How can a small helical protein cover the face of a β-sheet where greasy side chains alternate with polar ones, bordered by charged groups? That is the problem posed by this site on a DUF503 domain-containing protein from the PVC group.

Target sequence: MIIGSLSVHLSIPEARSLKDKRAVLRSMKDRARNRMNISVAEVGRQNEWKFAELAFVTVASESKAVQQRLSKLMTFVRSEPRCVVTHMETEMG

Starting minibinder, 69 residues: PLSRRLRRIVRAIVREYERDNGVDLDVDLDTDADTSIDVAIAELERLGGAAVSISLIELLRALRRRRRR

Computed backbone of the complex, before any changes:
């Protein structure tokens, strides 16, 4: 089994409260979980209104499948209009 | 061996699941990790089947497999 991760740093420029940020992140996390076989969590900056750090993890028997899911996740995150991606980093192992 | 980054991410994923579902899986990635992972998998299987539970079970099984050497 191969484990891949995607770490993402986000700016949420129009968030005006932690509640606003958490609603955006909940929507993204729920959609990612429903569309892809992944686990996701907020991993940093939990108390900041306008910034977030998310991490996604996926597992598959083949590295090609992991790479395809990570590529889908990157496109998915970049397509969120309420967020600006400031950093992405992948790891496979 | 798990990277420091992957360990941090897995702990965060487990914590979010625990908060969202009101459970305590008691996962320990350092001490007795194989035992704690087996117990957590059994509890997740008992709780049943949202897609998020299935993904987490797969992750924990993959981590356990790496430690069996």
């Amino acid at each position: 089994m191969i484990i891949g991760s995607l770490s993402v740093h986000l700016s949420i420029p129009e968030a005006r409260s932690l509640k606003d940020k958490r609603a955006v992140l909940r929507s993204m996390k729920d959609r990612a979980r429903n569309r892809m076989n992944i686990s996701v969590a907020e991993v940093g900056r939990q108390n900041e209104w306008k910034f977030a750090e998310l991490a996604f993890v996926t597992v598959a028997s083949e590295s090609k499948a992991v790479q395809q899911r990570l590529s889908k996740l990157m496109t998915f995150v970049r397509s969120e209009p309420r967020c600006v991606v400031t950093h992405m980093e992948t790891e496979m192992g | 061996p798990l990277s420091r980054r992957l360990r941090r991410i897995v702990r965060a994923i487990v914590r979010e699941y625990e908060r969202d579902n009101g459970v305590d899986l008691d996962v320990d990635l350092d001490t007795d990790a194989d035992t704690s992972i087996d117990v957590a998998i059994a509890e997740l299987e008992r709780l049943g089947g949202a897609a998020v539970s299935i993904s987490l079970i797969e992750l924990l099984r993959a981590l356990r497999r790496r430690r069996r050497r």

All structures and outcomes here are computed estimates of the interface, untested by experiment.

Binder helices 1 and 3 lie across target strand residues including I3, A41 and V57, beside a target helix bearing R26, K29 and R33. Each design mutates the best binder so far, called the template. Residues belong to the binder unless marked as the target's.

Design 1. What do V52->A and R65->E do to the starting binder?

Prediction: They are predicted to improve binding, and both enter the template. In helix 3, the smaller A52 only grazes target R33, against which valine rested, while E65 begins to brush target M1. Elsewhere, R5 gains a hydrogen bond to target S7 and R8 loses one to target V43. Neither mutation can be credited alone.

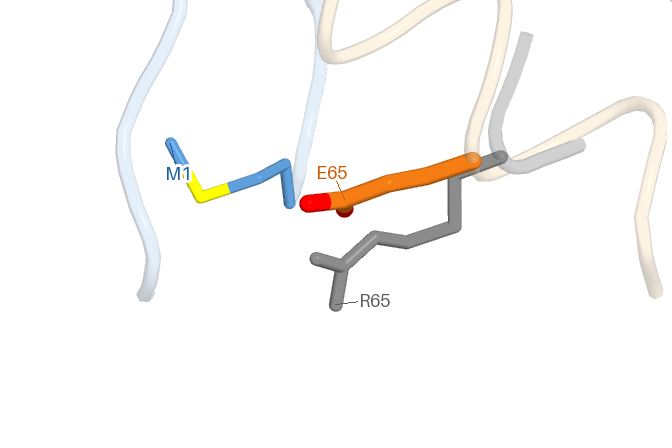
R65->E near target M1, with the old side chain gray, the new one orange and target residues blue. Each close-up shows one of several predicted models, with close polar atoms joined by dashes; the text goes by what most predictions agree on, which may be fewer bonds.

Design 2. What follows from E43->I, A50->S and A51->P?

Prediction: The calculation favors them, and all are kept. P51 rests against target R33, which alanine only skimmed, although L59 leaves target I3. I43 in helix 2 and S50 in the loop make no lasting target contact. Proline may suit the start of helix 3, but its effect is not isolated.

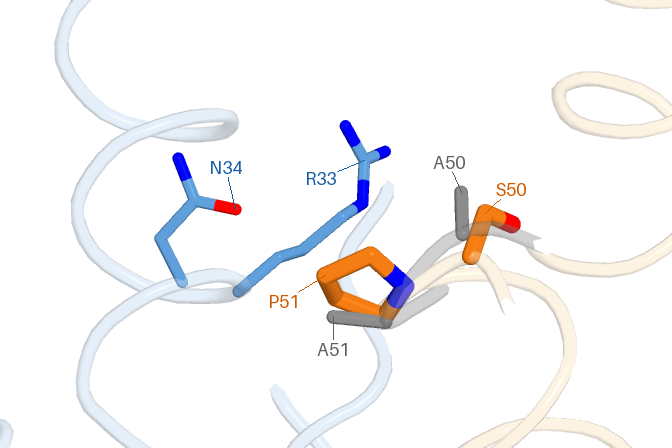
A51->P and A50->S with target R33 and N34.

Design 3. How do V10->I, I13->V and L56->M fare?

Prediction: They are predicted to be tolerated, without displacing the template. In helix 1, valine preserves the contacts of I13 with target S39, V40, A41 and V57, plausibly because both are branched and nonpolar. I10 reaches target I3, and position 56 stays peripheral.

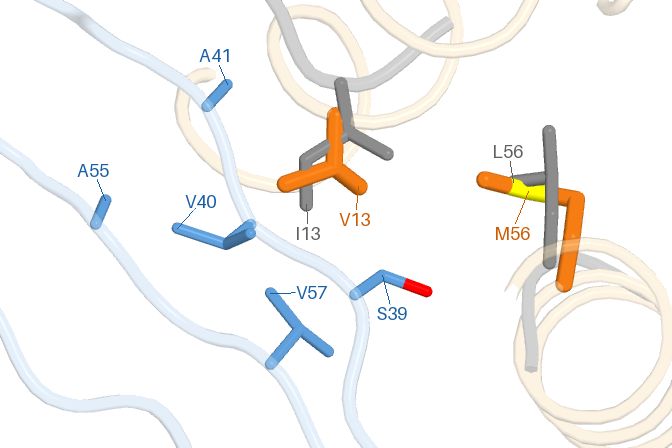
I13->V and L56->M with target S39, V40, A41 and V57.

Design 4. What about R8->D, V10->I and R69->Q?

Prediction: This design is expected to be a stronger binder and becomes the template. Position 8 loses a glancing contact with target V43, and none of the new residues steadily touches the target. R66 gains a hydrogen bond to the backbone of target M1, while A62 leaves target I3. These contacts do not clearly explain the gain.

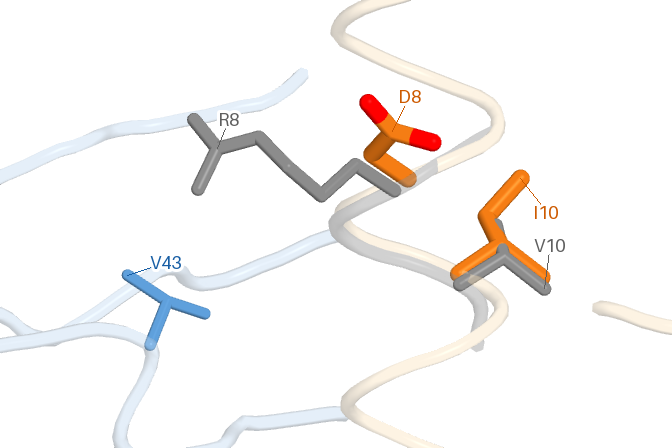
R8->D and V10->I with target V43.

Design 5. Do V14->I, L56->M and R67->V matter?

Prediction: Predicted binding is about the same, so the template stays. Positions 14 and 67 remain off the interface, and methionine, like leucine, only skims target S39.

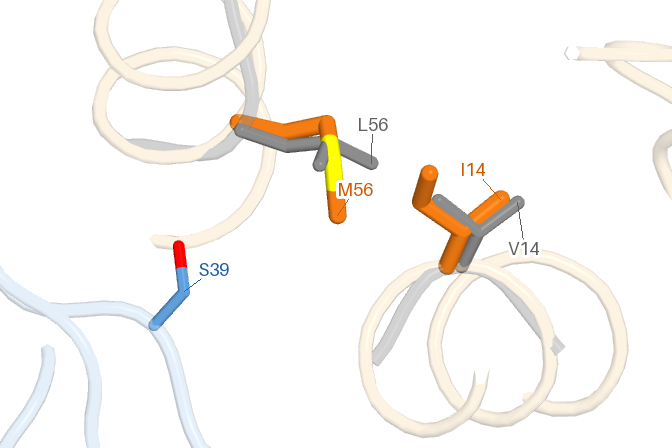
L56->M and V14->I with target S39.

Design 6. What happens with I13->D and R66->Y?

Prediction: The pair is strongly disfavored by the calculation and is dropped. No reliable binding arrangement emerges. In the template, I13 covers a largely nonpolar patch, while R66 hydrogen-bonds to the backbone of target M1 and G93. Burying aspartate is probably costly, though losing arginine may contribute.

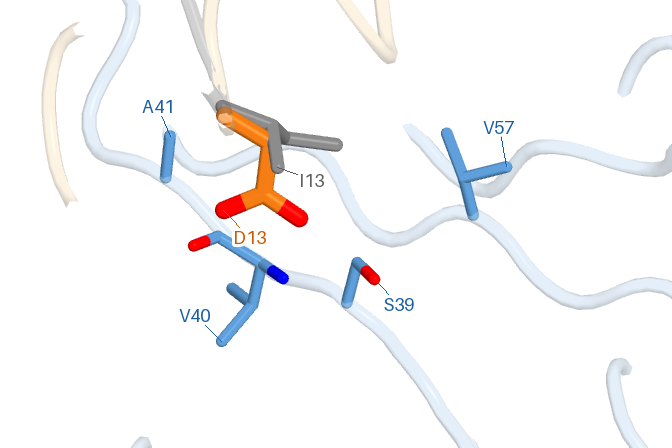
I13->D laid onto the template's pose, with target S39, V40, A41 and V57.

Design 7. How does the site receive I9->K, A52->L and E65->K?

Prediction: The design is predicted to bind far worse and is set aside. K9 retains isoleucine's contact with target A55, adding hydrogen bonds to target S5 and S7 and a salt bridge to target E91. L52 leans on target R33, and K65 loses glutamate's hydrogen bond to target M1. The new bonds may not repay the cost of stripping water from K9.

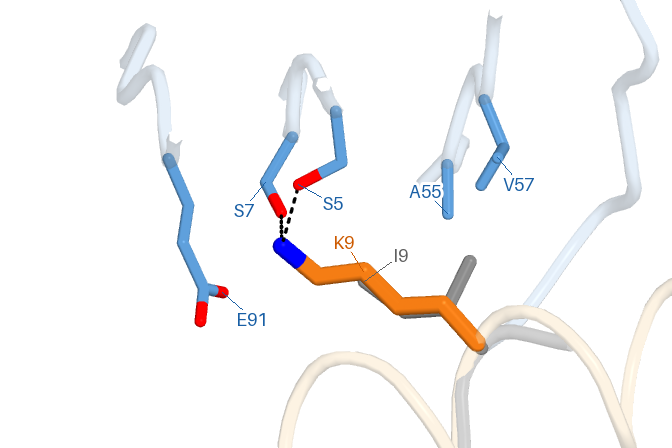
I9->K with target S5, S7, A55 and E91.

Design 8. What is the effect of L6->W, E16->Y and P51->E?

Prediction: They are predicted to impair binding severely, and the template stands. Tryptophan spreads beyond leucine's contact with target I3, and E51 draws back from target R33. Tyrosine still hydrogen-bonds to target K29 but forfeits the salt bridges of E16 with target K29 and R33. That lost charge pairing is one likely cause.

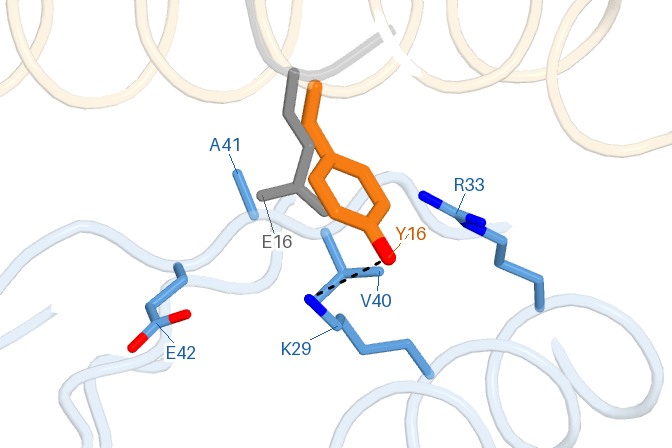
E16->Y with target K29, R33, A41 and E42.

Design 9. Where do L6->R, I13->Y and P51->H lead?

Prediction: A much weaker binder is expected, and nothing is kept. The complex cannot be modelled with confidence. A charge where L6 met target I3, or a bulky ring in place of I13, could disrupt the nonpolar fit.

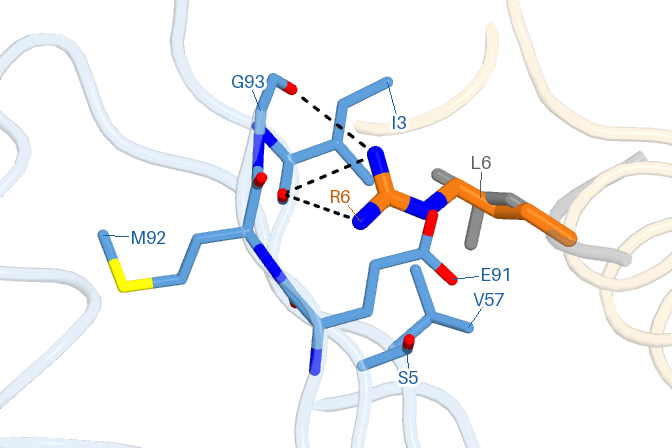
L6->R with target I3, S5, V57 and E91.

Design 10. How do E16->H and P51->V compare with the template?

Prediction: They are predicted to be very damaging and are discarded. Valine maintains proline's contact with target R33. Histidine, usually neutral, replaces the salt bridges to target K29 and R33 with hydrogen bonds, and D20 loses its bridge to target R26. This suggests that the basic patch prefers an acid.

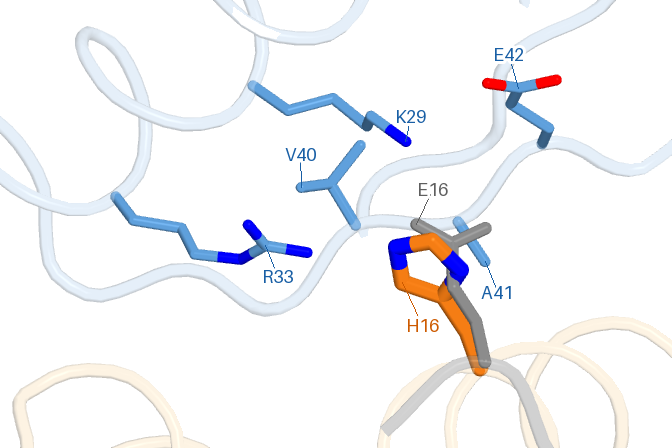
E16->H with target K29, R33 and A41.

Design 11. What comes of S3->K, D20->L and A52->Q?

Prediction: The calculation heavily disfavors them, so the template remains. K3 loses serine's hydrogen bond to target E91, and L20 cannot form aspartate's salt bridge with target R26. Q52 presses against target R33, apparently without making up for these polar losses.

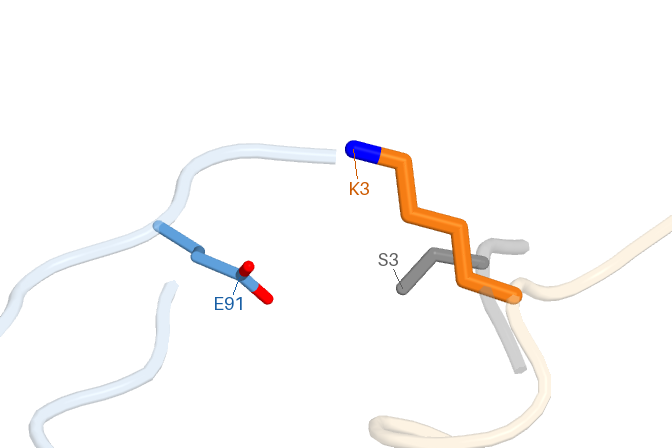
S3->K with target E91.

Design 12. What if the mutations are I13->V, S55->A and R66->L?

Prediction: The calculation is indifferent, and none is adopted. V13 loses target V57 but holds the rest of its patch. A55 and L66 give up their predecessors' hydrogen bonds while still touching target I38 and I3, respectively. Those bonds seem dispensable, although new contacts, including L2 with target I3, may compensate.

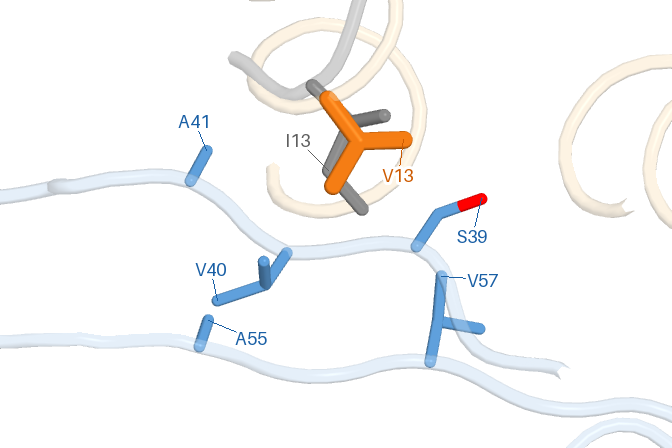
I13->V with target S39, V40, A41 and V57.

Design 13. And I13->V paired with L47->Q?

Prediction: Binding is predicted to be similar, leaving the template in place. V13 again covers target S39, V40 and A41, while position 47 in helix 2 stays clear of the target.

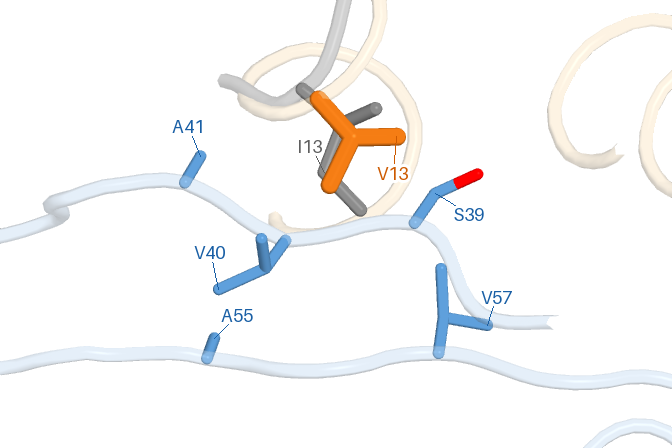
I13->V beside target S39, V40, A41 and V57.

Design 14. How do E16->H, A52->D and S55->P perform?

Prediction: This design is predicted to bind much worse and is not retained. D52 gains a salt bridge to target R33, but H16 loses glutamate's bridges. P55 loses serine's hydrogen bonds to target I38 and S39 and, lacking a backbone NH, may distort helix 3.

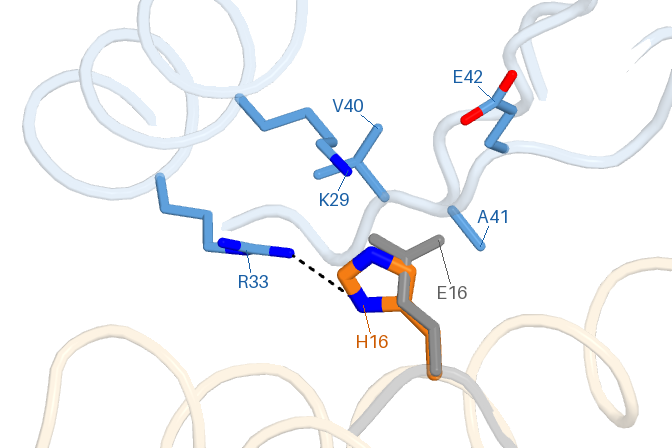
E16->H beside target K29, R33 and E42.

Design 15. What results from I13->S, E16->F and S55->F?

Prediction: They are predicted to impair binding greatly and are dropped. With no dependable model of the complex, the causes are conjectural: serine offers less nonpolar surface than I13, F16 lacks the charge of E16, and F55 may crowd target I38.

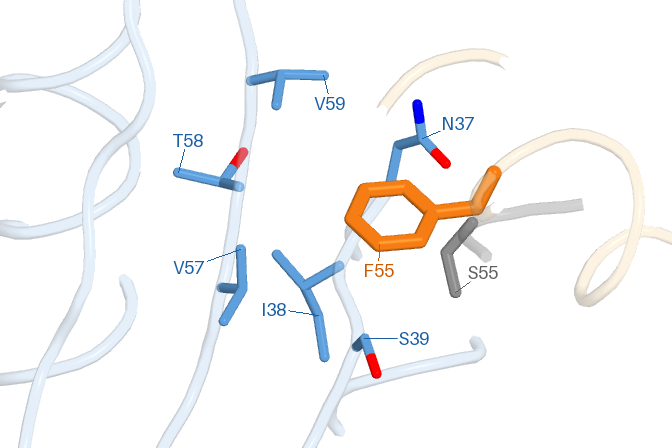
S55->F with target N37, I38 and S39.

Design 16. What do I13->V and S55->A do as a pair?

Prediction: They are predicted to be tolerated, and the template is unchanged. V13 keeps most of isoleucine's footprint, and A55 sits against target I38 without serine's hydrogen bonds. D20 switches its salt bridge from target R26 to target R33.

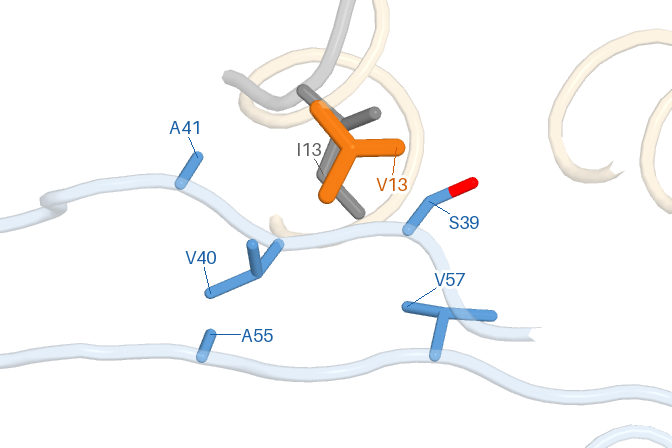
I13->V near target S39, V40, A41 and V57.

Design 17. How about Y17->F with S55->A?

Prediction: Neither a stronger nor a weaker binder is expected, so the template holds. Position 17 has no stable target contact, and A55 still meets target I38. The bridge from D20 to target R26 disappears, suggesting that its loss alone does not explain design 11.

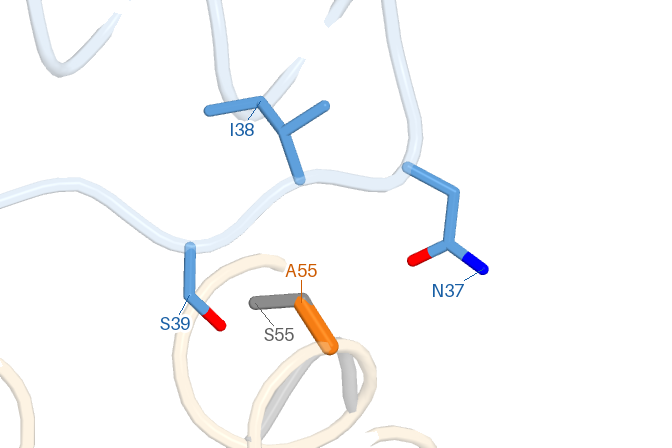
S55->A with target N37, I38 and S39.

Design 18. What is expected of L47->D, P51->G and S55->Q?

Prediction: The design is disfavored by the calculation and set aside. G51 loses proline's contact with target R33, Q55 trades serine's hydrogen bonds for one to the backbone of target R33, and D47 stays off the interface. Flexible glycine may loosen the start of helix 3, though any of the mutations could contribute.

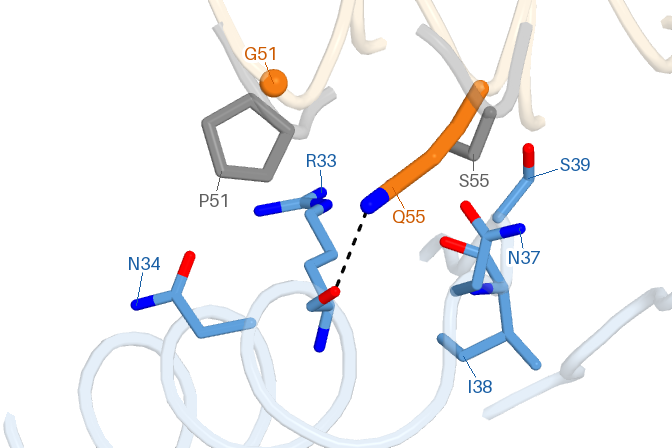
S55->Q and P51->G with target R33, I38 and S39.

Design 19. What do R19->E and S55->G change?

Prediction: Predicted binding hardly moves, and the template stays. Position 19 does not engage the target. Glycine gives up serine's contacts with target I38 but hydrogen-bonds to target S39 through its own backbone.

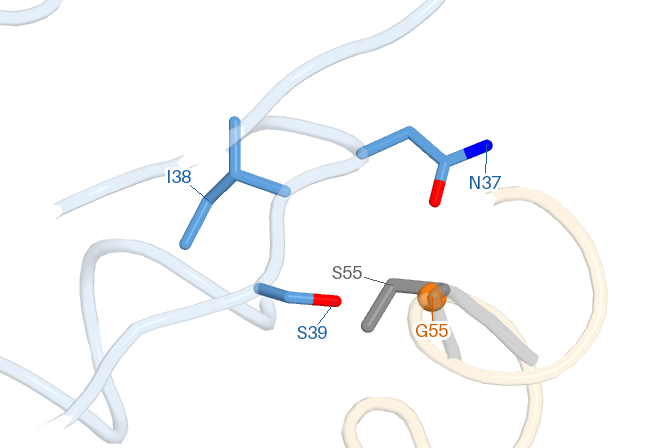
S55->G with target N37, I38 and S39.

Design 4 is the overall best and is predicted to bind far better than the start, with a confidently modelled interface. It carries R8->D, V10->I, E43->I, A50->S, A51->P, V52->A, R65->E and R69->Q.

Final sequence: PLSRRLRDIIRAIVREYERDNGVDLDVDLDTDADTSIDVAIAILERLGGSPASISLIELLRALRERRRQ

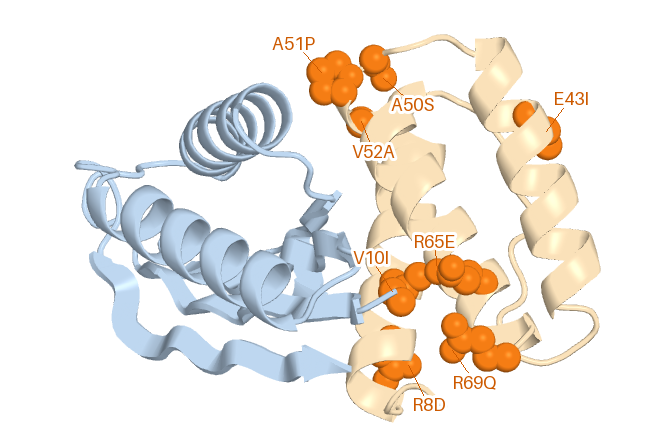
The final complex, with the target pale blue, the binder pale orange and side chains that differ from the start as orange spheres.

The predictions favor a binder that covers the sheet with aliphatic side chains: L6, I9 and I13 on helix 1, joined by L59, A62 and L63 on helix 3. Valine also serves at 13. They favor glutamate at 16, facing target K29 and R33, and a small residue at 55, whether serine, alanine or glycine. At the edges, P51, A52 and E65 belong to favored combinations, S3 and R5 meet target E91 and E89, and the polar bonds of D20 and R66 appear negotiable.

Because mutations come in groups, what to avoid is inferred: charged or aromatic residues in the nonpolar patch of helix 1, loss of the acid at 16, and bulky residues or proline at 55, even when they bring additional contacts.